# A minibinder against a Weeksellaceae pyrophosphokinase

The starting design is a 63-residue minibinder that lays one of its strands alongside a strand of its target, 2-amino-4-hydroxy-6-hydroxymethyldihydropteridine pyrophosphokinase from Weeksellaceae.

Target sequence: MSQHEATLLLGSNLGDRKINIEVALRRIETEVGVIIEKTDLIITDPVEFDSNNFFCNIAVLIKTQYSPKKLLNLLKTIEREMGRAKDTLIAGGYQDRIIDIDIVLYNGLRFYCKDLEIPHQKHMYERDFSRRLLDALIKHKKQ

Starting design: MIKIYDNISESVLKRIRELLKDLDYDDGDIYLEIFDSEDGKYVRVYIEIDDDGNFKVYKSDYQ

Structure prediction before any mutation:
Amino acid sequence: MSQHEATLLLGSNLGDRKINIEVALRRIETEVGVIIEKTDLIITDPVEFDSNNFFCNIAVLIKTQYSPKKLLNLLKTIEREMGRAKDTLIAGGYQDRIIDIDIVLYNGLRFYCKDLEIPHQKHMYERDFSRRLLDALIKHKKQ
Amino acid sequence: MIKIYDNISESVLKRIRELLKDLDYDDGDIYLEIFDSEDGKYVRVYIEIDDDGNFKVYKSDYQ
Repeated sequence: MSQHEATLLLGSNLGDRKINIEVALRRIETEVGVIIEKTDLIITDPVEFDSNNFFCNIAVLIKTQYSPKKLLNLLKTIEREMGRAKDTLIAGGYQDRIIDIDIVLYNGLRFYCKDLEIPHQKHMYERDFSRRLLDALIKHKKQ
Repeated sequence: MIKIYDNISESVLKRIRELLKDLDYDDGDIYLEIFDSEDGKYVRVYIEIDDDGNFKVYKSDYQ
């Protein structure tokens, strides 16, 4: 049916971070859409984050049939089922998480509602590692 | 129900309808910028959602 292009940014700073990202990518391909391109993984220094743990990050380009809101809900479900944060209650929210999946871009749309901002403001304009990943994603697509 | 308060092209309306199908009152007001291929410009759209799930759609263009 309709196919949409979305750019997602994944991160993990708890447990086996590379495995966590690989599991999340597999669930995305099974439940959300087709991964068209992905960057290499990068490791981001804890000093760049408000965290004691380093992050492992990747950006992916997907094709999906889902609207921005449905896409958000599907990704949040993956995060919850992988995270199970109630076993390791983390003070102050999501500083340390098994997986974090953010929607950065969707079709070139600007879309803002209560719980969703596209383009993702922090990844687009405030985080150097995010811009590096987004730039790398474009380079991979051109191969 | 979707009520359109401004002259919005059919191509933009079609995309708006697809975006709205999964939204409700808890998502608050929606702000969009969409390229209108009929006008060759981006159009800014503001959408209110009421408690009954009705959408009120307004156009805001700037040059």

All structures and outcomes here are predictions from a structural model, plausible but untested by experiment.

The binder's second strand pairs through backbone hydrogen bonds, its Tyr31 with the target's Tyr112 and its Glu33 with the target's Arg110. Binder residues Leu19, Leu23, Ile30 and Leu32 gather around the target's Phe111, while Ile34 meets the target's Leu109. In the binder loop preceding this strand, Asp22 hydrogen-bonds to the target's Ser67, and Asp27 forms a salt bridge with the target's Lys69. Each design below makes one or two swaps in the running best binder and is compared with it.

## Around the target's Phe111 and Lys69

Swapping Ile30 to Val is predicted to be helpful. Both side chains rest against the target's Phe111, so the contacts do not explain the gain, though valine, one carbon smaller, may fit more easily beside the ring. This design becomes the running best.

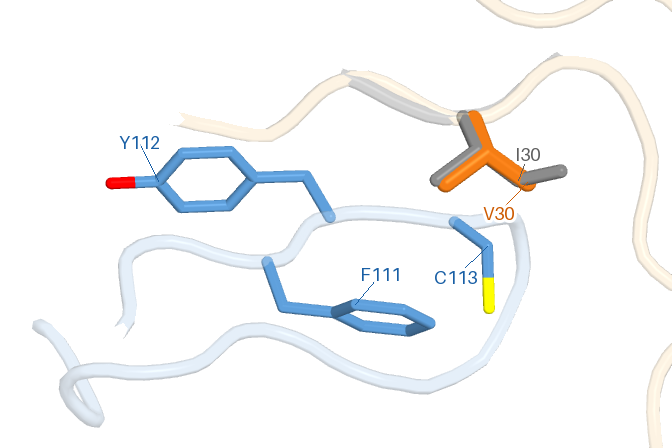
Ile30 to Val beside the target's Phe111, Tyr112 and Cys113, with the old side chain gray, the new one orange and target residues blue. Throughout, dashed lines are the polar contacts of just the one model drawn; the discussion ignores those that don't recur across predictions.

The next design changes Asp22 to Gly and Leu32 to Met, and is predicted to bind better. Glycine gives up the hydrogen bond to the target's Ser67 and only grazes Lys69 and Lys70, where aspartate lay close, but the backbone of binder Lys21 now bonds to Ser67. Methionine keeps leucine's contact with the target's Phe111. A more pliable loop or a more adaptable side chain at the ring could be responsible, and both swaps are kept.

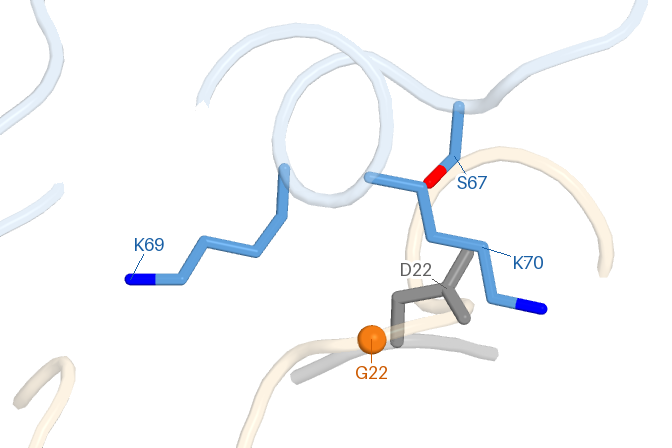
Asp22 to Gly near the target's Ser67, Lys69 and Lys70.

With Leu19 to Asn and Asp27 to Gly, the predicted effect is strongly negative. In the running best, Leu19 reaches from the binder's helix to the target's Pro68 and Leu109, while Asp27 pairs its charge with the target's Lys69 and its backbone with Lys114. The variant cannot be placed reliably. A polar amide on a nonpolar patch and a lost charge are both plausible causes, and neither swap is kept.

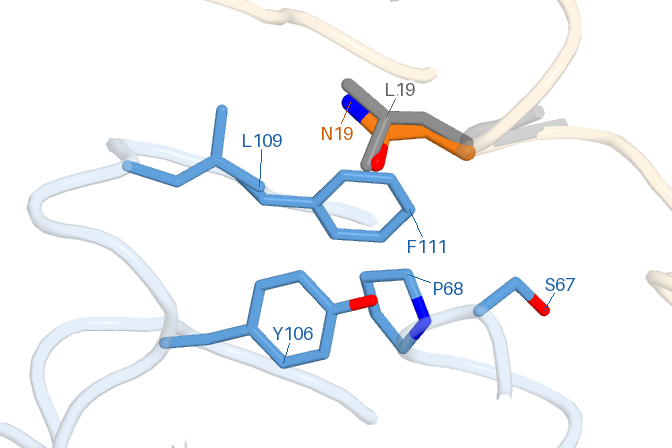
Leu19 to Asn, laid onto the earlier pose, with the target's Pro68, Leu109 and Phe111.

## The paired strand and the loop before it

Changing Ile34 to Thr is predicted to be harmless, with no clear gain. In the running best this strand residue only brushes the target's Leu109, and threonine does likewise, so there is probably little hydrophobic contact to lose. Ile34 stays.

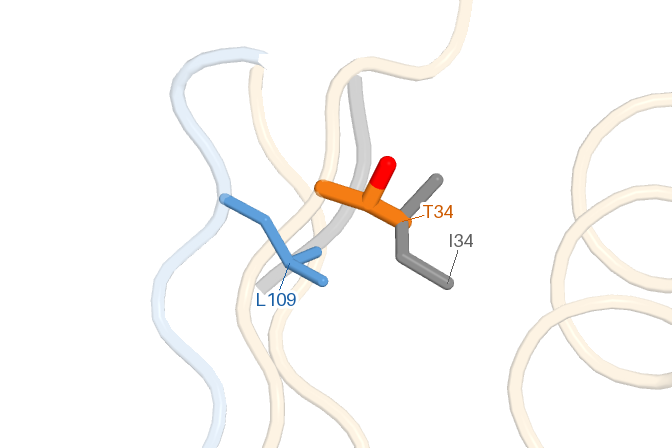
Ile34 to Thr beside the target's Leu109.

Together, Glu33 to Gln and Glu38 to Asp have a positive predicted effect. Glutamine keeps the backbone bond and side-chain contact with the target's Arg110, which suggests that a negative charge is dispensable here. Binder position 38 lies in a loop with no lasting target contact in either form. The contacts do not reveal the source of the gain, and both swaps carry forward.

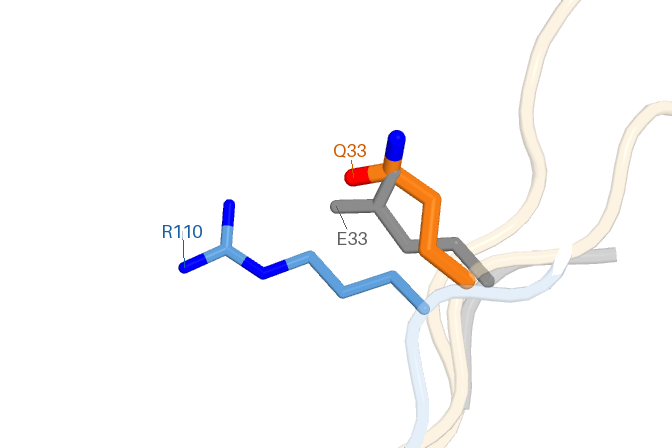
Glu33 to Gln against the target's Arg110.

A design with Asp27 to Ser and Asp29 to Glu is predicted to bind far worse. It has no dependable bound position. Serine cannot reproduce the salt bridge to the target's Lys69, whereas Asp29, in the same loop, only skims the target's Tyr112 and Cys113. The lost charge is the more visible change, but the pair cannot show which swap matters, and both are dropped.

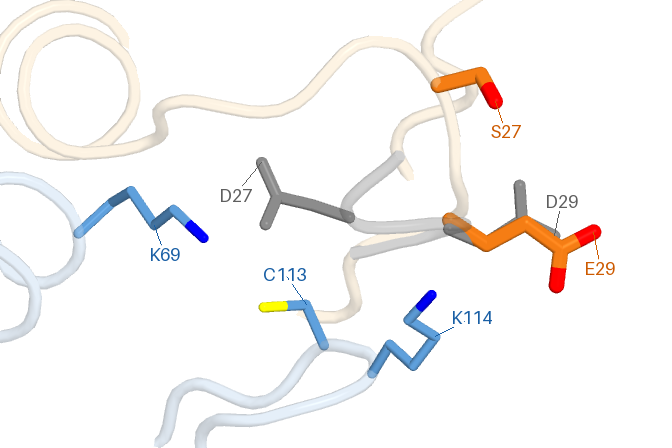
Asp27 to Ser and Asp29 to Glu, overlaid on the earlier pose, with the target's Lys69, Cys113 and Lys114.

Swapping Lys3 to Ile and Ile34 to Phe is predicted to be helpful. Phenylalanine settles against the target's Leu109, which isoleucine and threonine scarcely reach, so the larger ring may close a gap. Position 3, in the binder's first strand, makes no persistent target contact, though it could contribute through the fold. Both swaps join the running best.

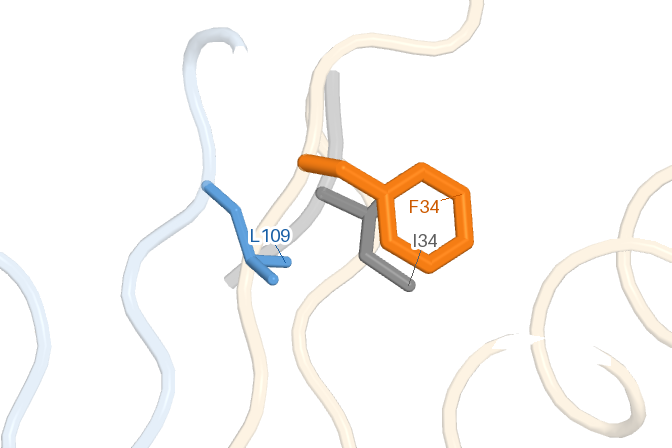
Ile34 to Phe next to the target's Leu109.

For Gln33 to Ile, the predicted effect is strongly negative. Glutamine lies along the target's Arg110 and bonds to its backbone, whereas the variant finds no convincing placement. Isoleucine generally suits strands, so the likelier problem is a branched, nonpolar side chain beside arginine, where glutamate and glutamine offer flexibility and polar oxygens. Gln33 is retained.

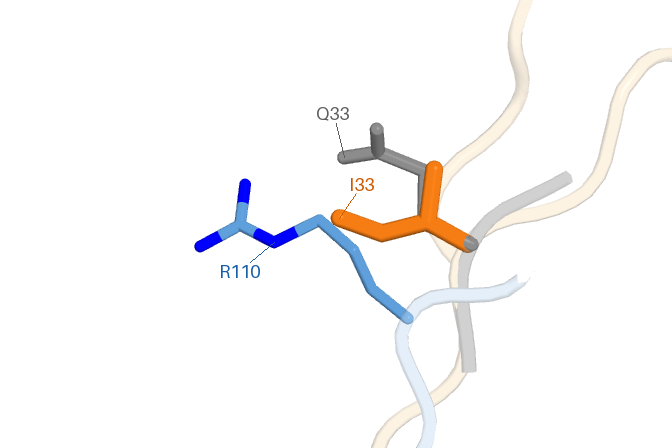
Gln33 to Ile, set onto the earlier pose, beside the target's Arg110.

Shortening Leu23 to Val is predicted to be very harmful. From the binder's loop, leucine touches the target's Lys69 and Phe111; valine loses the ring and meets Lys69 and Lys70. Binder Tyr25 gains contact with Lys69 as Asp27 stops resting against it, and Asp26 and Asp27 lose their backbone bonds to the target's Lys114. Leucine's reach appears to hold the whole loop in place, and it stays.

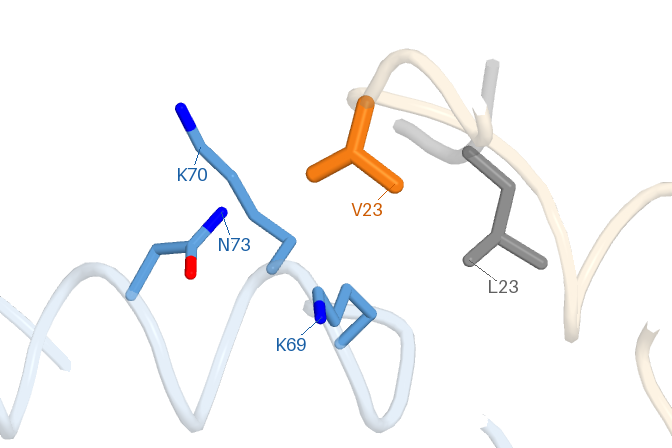
Leu23 to Val, with the old binder laid onto the new pose, near the target's Lys69, Lys70 and Asn73.

The design with Tyr31 to His is predicted to bind about as well as the running best. Histidine preserves both the backbone pairing and the side-chain contact with the target's Tyr112, so either ring seems adequate on this strand. The swap is not adopted.

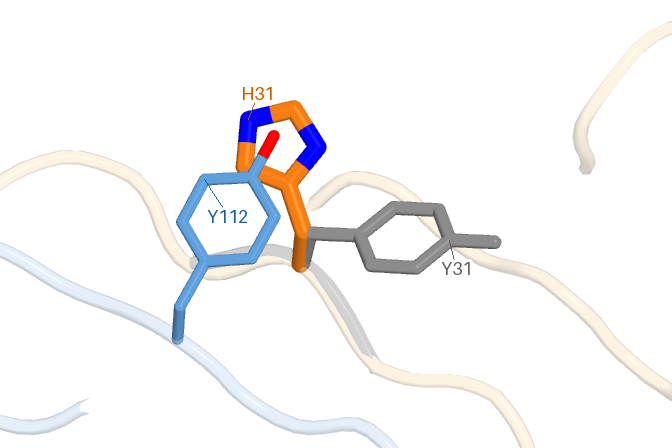
Tyr31 to His against the target's Tyr112.

## The binder's helix, loops and periphery

Combining Leu19 to Phe with Asp27 to Gln is predicted to be very harmful. No reliable complex emerges. A rigid ring may crowd leucine's place against the target's Pro68 and Leu109, and neutral glutamine cannot form the salt bridge to Lys69. Either could account for the loss, and both swaps are discarded.

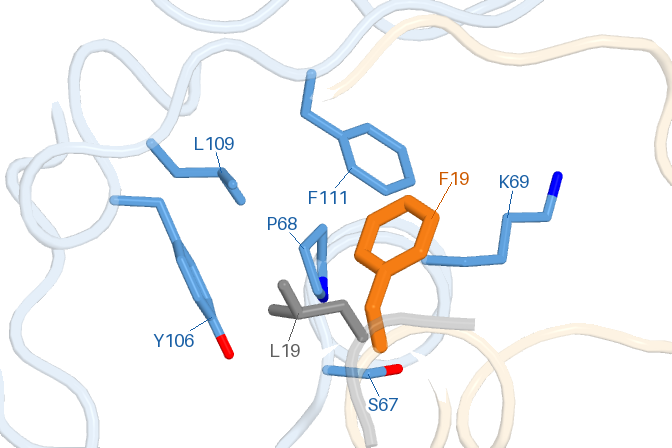
Leu19 to Phe, superimposed on the earlier pose, among the target's Pro68, Tyr106, Leu109 and Phe111.

With Ile8 to Phe and Leu23 to Val, the design is predicted to bind far worse. Its position on the target is uncertain. Ile8 is a loop residue without steady target contact, while Leu23 spans the target's Lys69 and Phe111. Valine alone is already damaging, so it probably suffices to explain the result, and the running best stands.

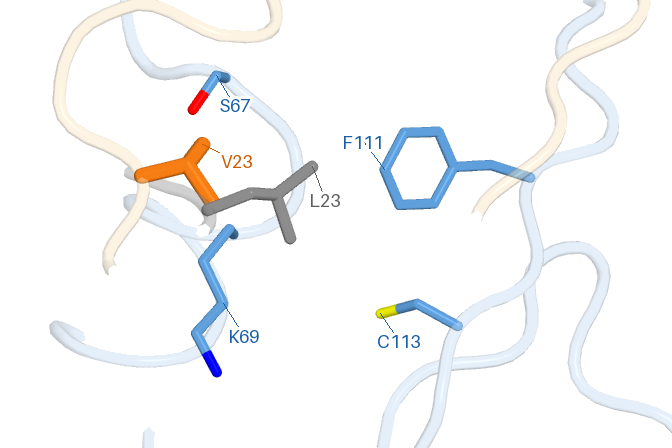
Leu23 to Val, laid onto the earlier pose, with the target's Ser67, Lys69, Phe111 and Cys113.

The predicted effect of Ser37 to Lys and Tyr46 to Leu is neutral. These positions, in a loop and the third strand respectively, hold no regular target contact before or after. Binder Asp27 picks up a contact with the target's Cys113, without evident benefit. Neither swap carries forward.

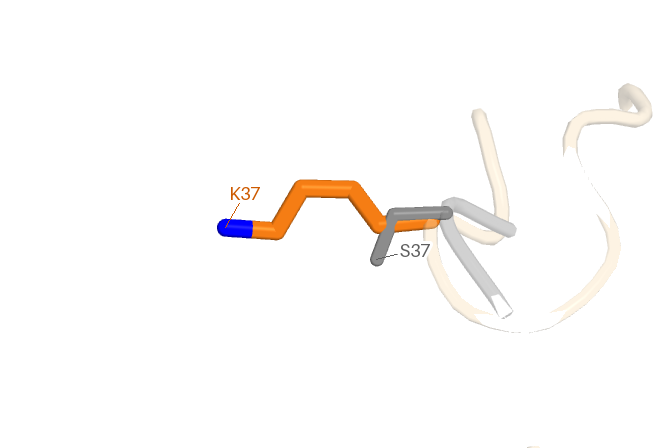
Ser37 to Lys, with no target residue near enough to be drawn.

Swapping Lys21 to Ser and Leu23 to Gln is predicted to be severely harmful. The model cannot seat this variant with confidence. Lys21 bonds to the target's Ser67 through its backbone, which serine could also do in principle. Suspicion therefore falls on the polar glutamine replacing leucine at the target's Phe111, although the pair does not isolate it. Both swaps are rejected.

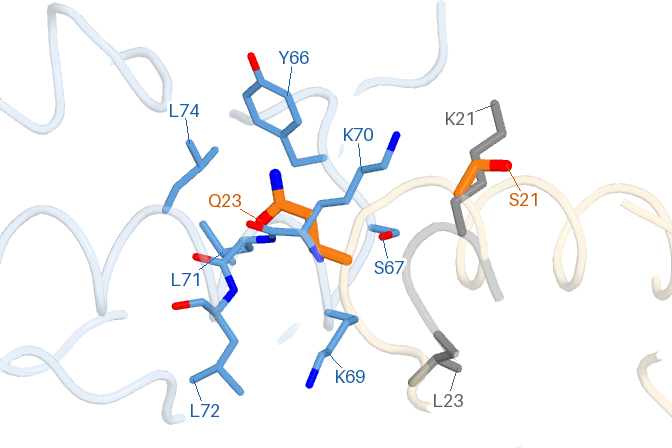
Leu23 to Gln and Lys21 to Ser, overlaid on the earlier pose, near target residues including Ser67, Lys69 and Lys70.

On its own, Asp29 to Glu has a strongly negative predicted effect. The charge is unchanged and the side chain only one carbon longer, yet no trustworthy placement remains. Aspartate's faint contacts with the target's Tyr112 and Cys113 do not explain this; it may help shape the turn into the binder's paired strand. The earlier loss with Asp27 to Ser thus cannot be pinned on serine. Asp29 stays.

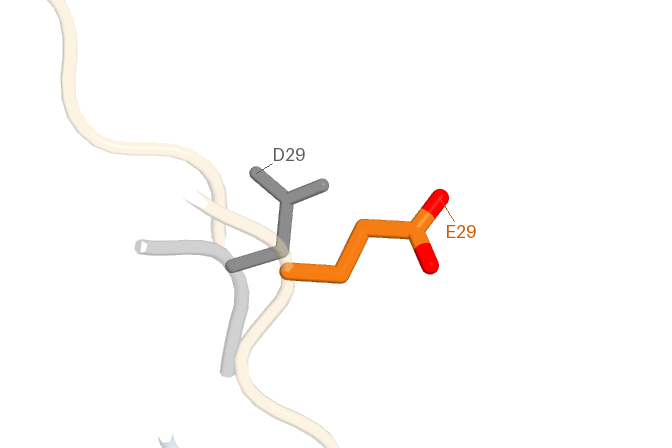
Asp29 to Glu, set onto the earlier pose, with no target residue close enough to show.

A design carrying Leu19 to Phe and Gln33 to Arg is predicted to bind far worse. It lacks a well-defined bound arrangement. Phenylalanine may be too bulky where leucine meets the target's Pro68 and Leu109, and arginine would put a like charge beside the target's Arg110. The effects cannot be separated, and neither swap is kept.

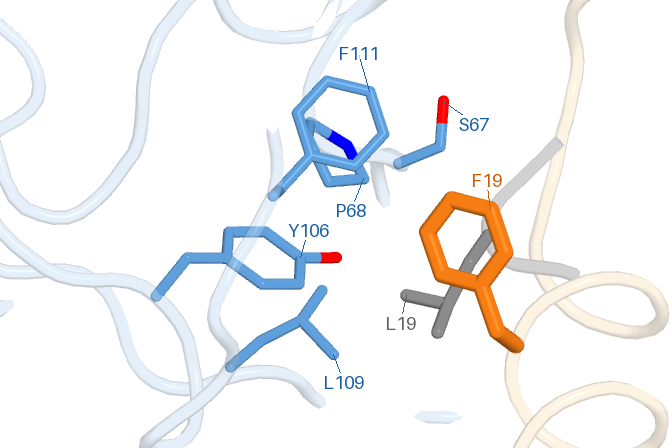
Leu19 to Phe with the target's Ser67, Pro68, Tyr106, Leu109 and Phe111.

## The interface as a whole

The best design overall carries Lys3 to Ile, Asp22 to Gly, Ile30 to Val, Leu32 to Met, Glu33 to Gln, Ile34 to Phe and Glu38 to Asp. It is predicted to bind far better than the starting design, and its interface is modelled with confidence.

Final design: MIIIYDNISESVLKRIRELLKGLDYDDGDVYMQFFDSDDGKYVRVYIEIDDDGNFKVYKSDYQ

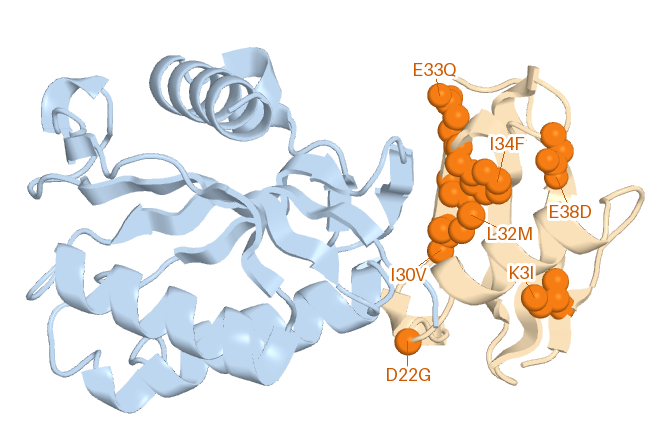
The whole final complex, with the target pale blue, the binder pale orange and side chains that differ from the start as orange spheres.

The predictions favor a binder that pairs its backbone with the target's Arg110 and Tyr112 and covers the nearby nonpolar surface. Binder Leu23, Val30 and Met32 surround the target's Phe111, while Leu19 and Phe34 cover its Leu109. Along the binder's strand, position 31 accepts tyrosine or histidine, position 33 suits a flexible polar residue such as glutamine, and position 34 appears to reward a large hydrophobic ring. The favored loop has Gly22, backbone bonds to the target's Ser67 and Lys114, and Asp27 facing the target's Lys69.

The clearest things to avoid, each shown by a single swap, are valine at binder position 23, isoleucine at 33 and glutamate at 29, even though that last position hardly meets the target. Keeping Leu19 and Asp27 also looks prudent: every design that replaces either is predicted to bind far worse, although always with a second swap present.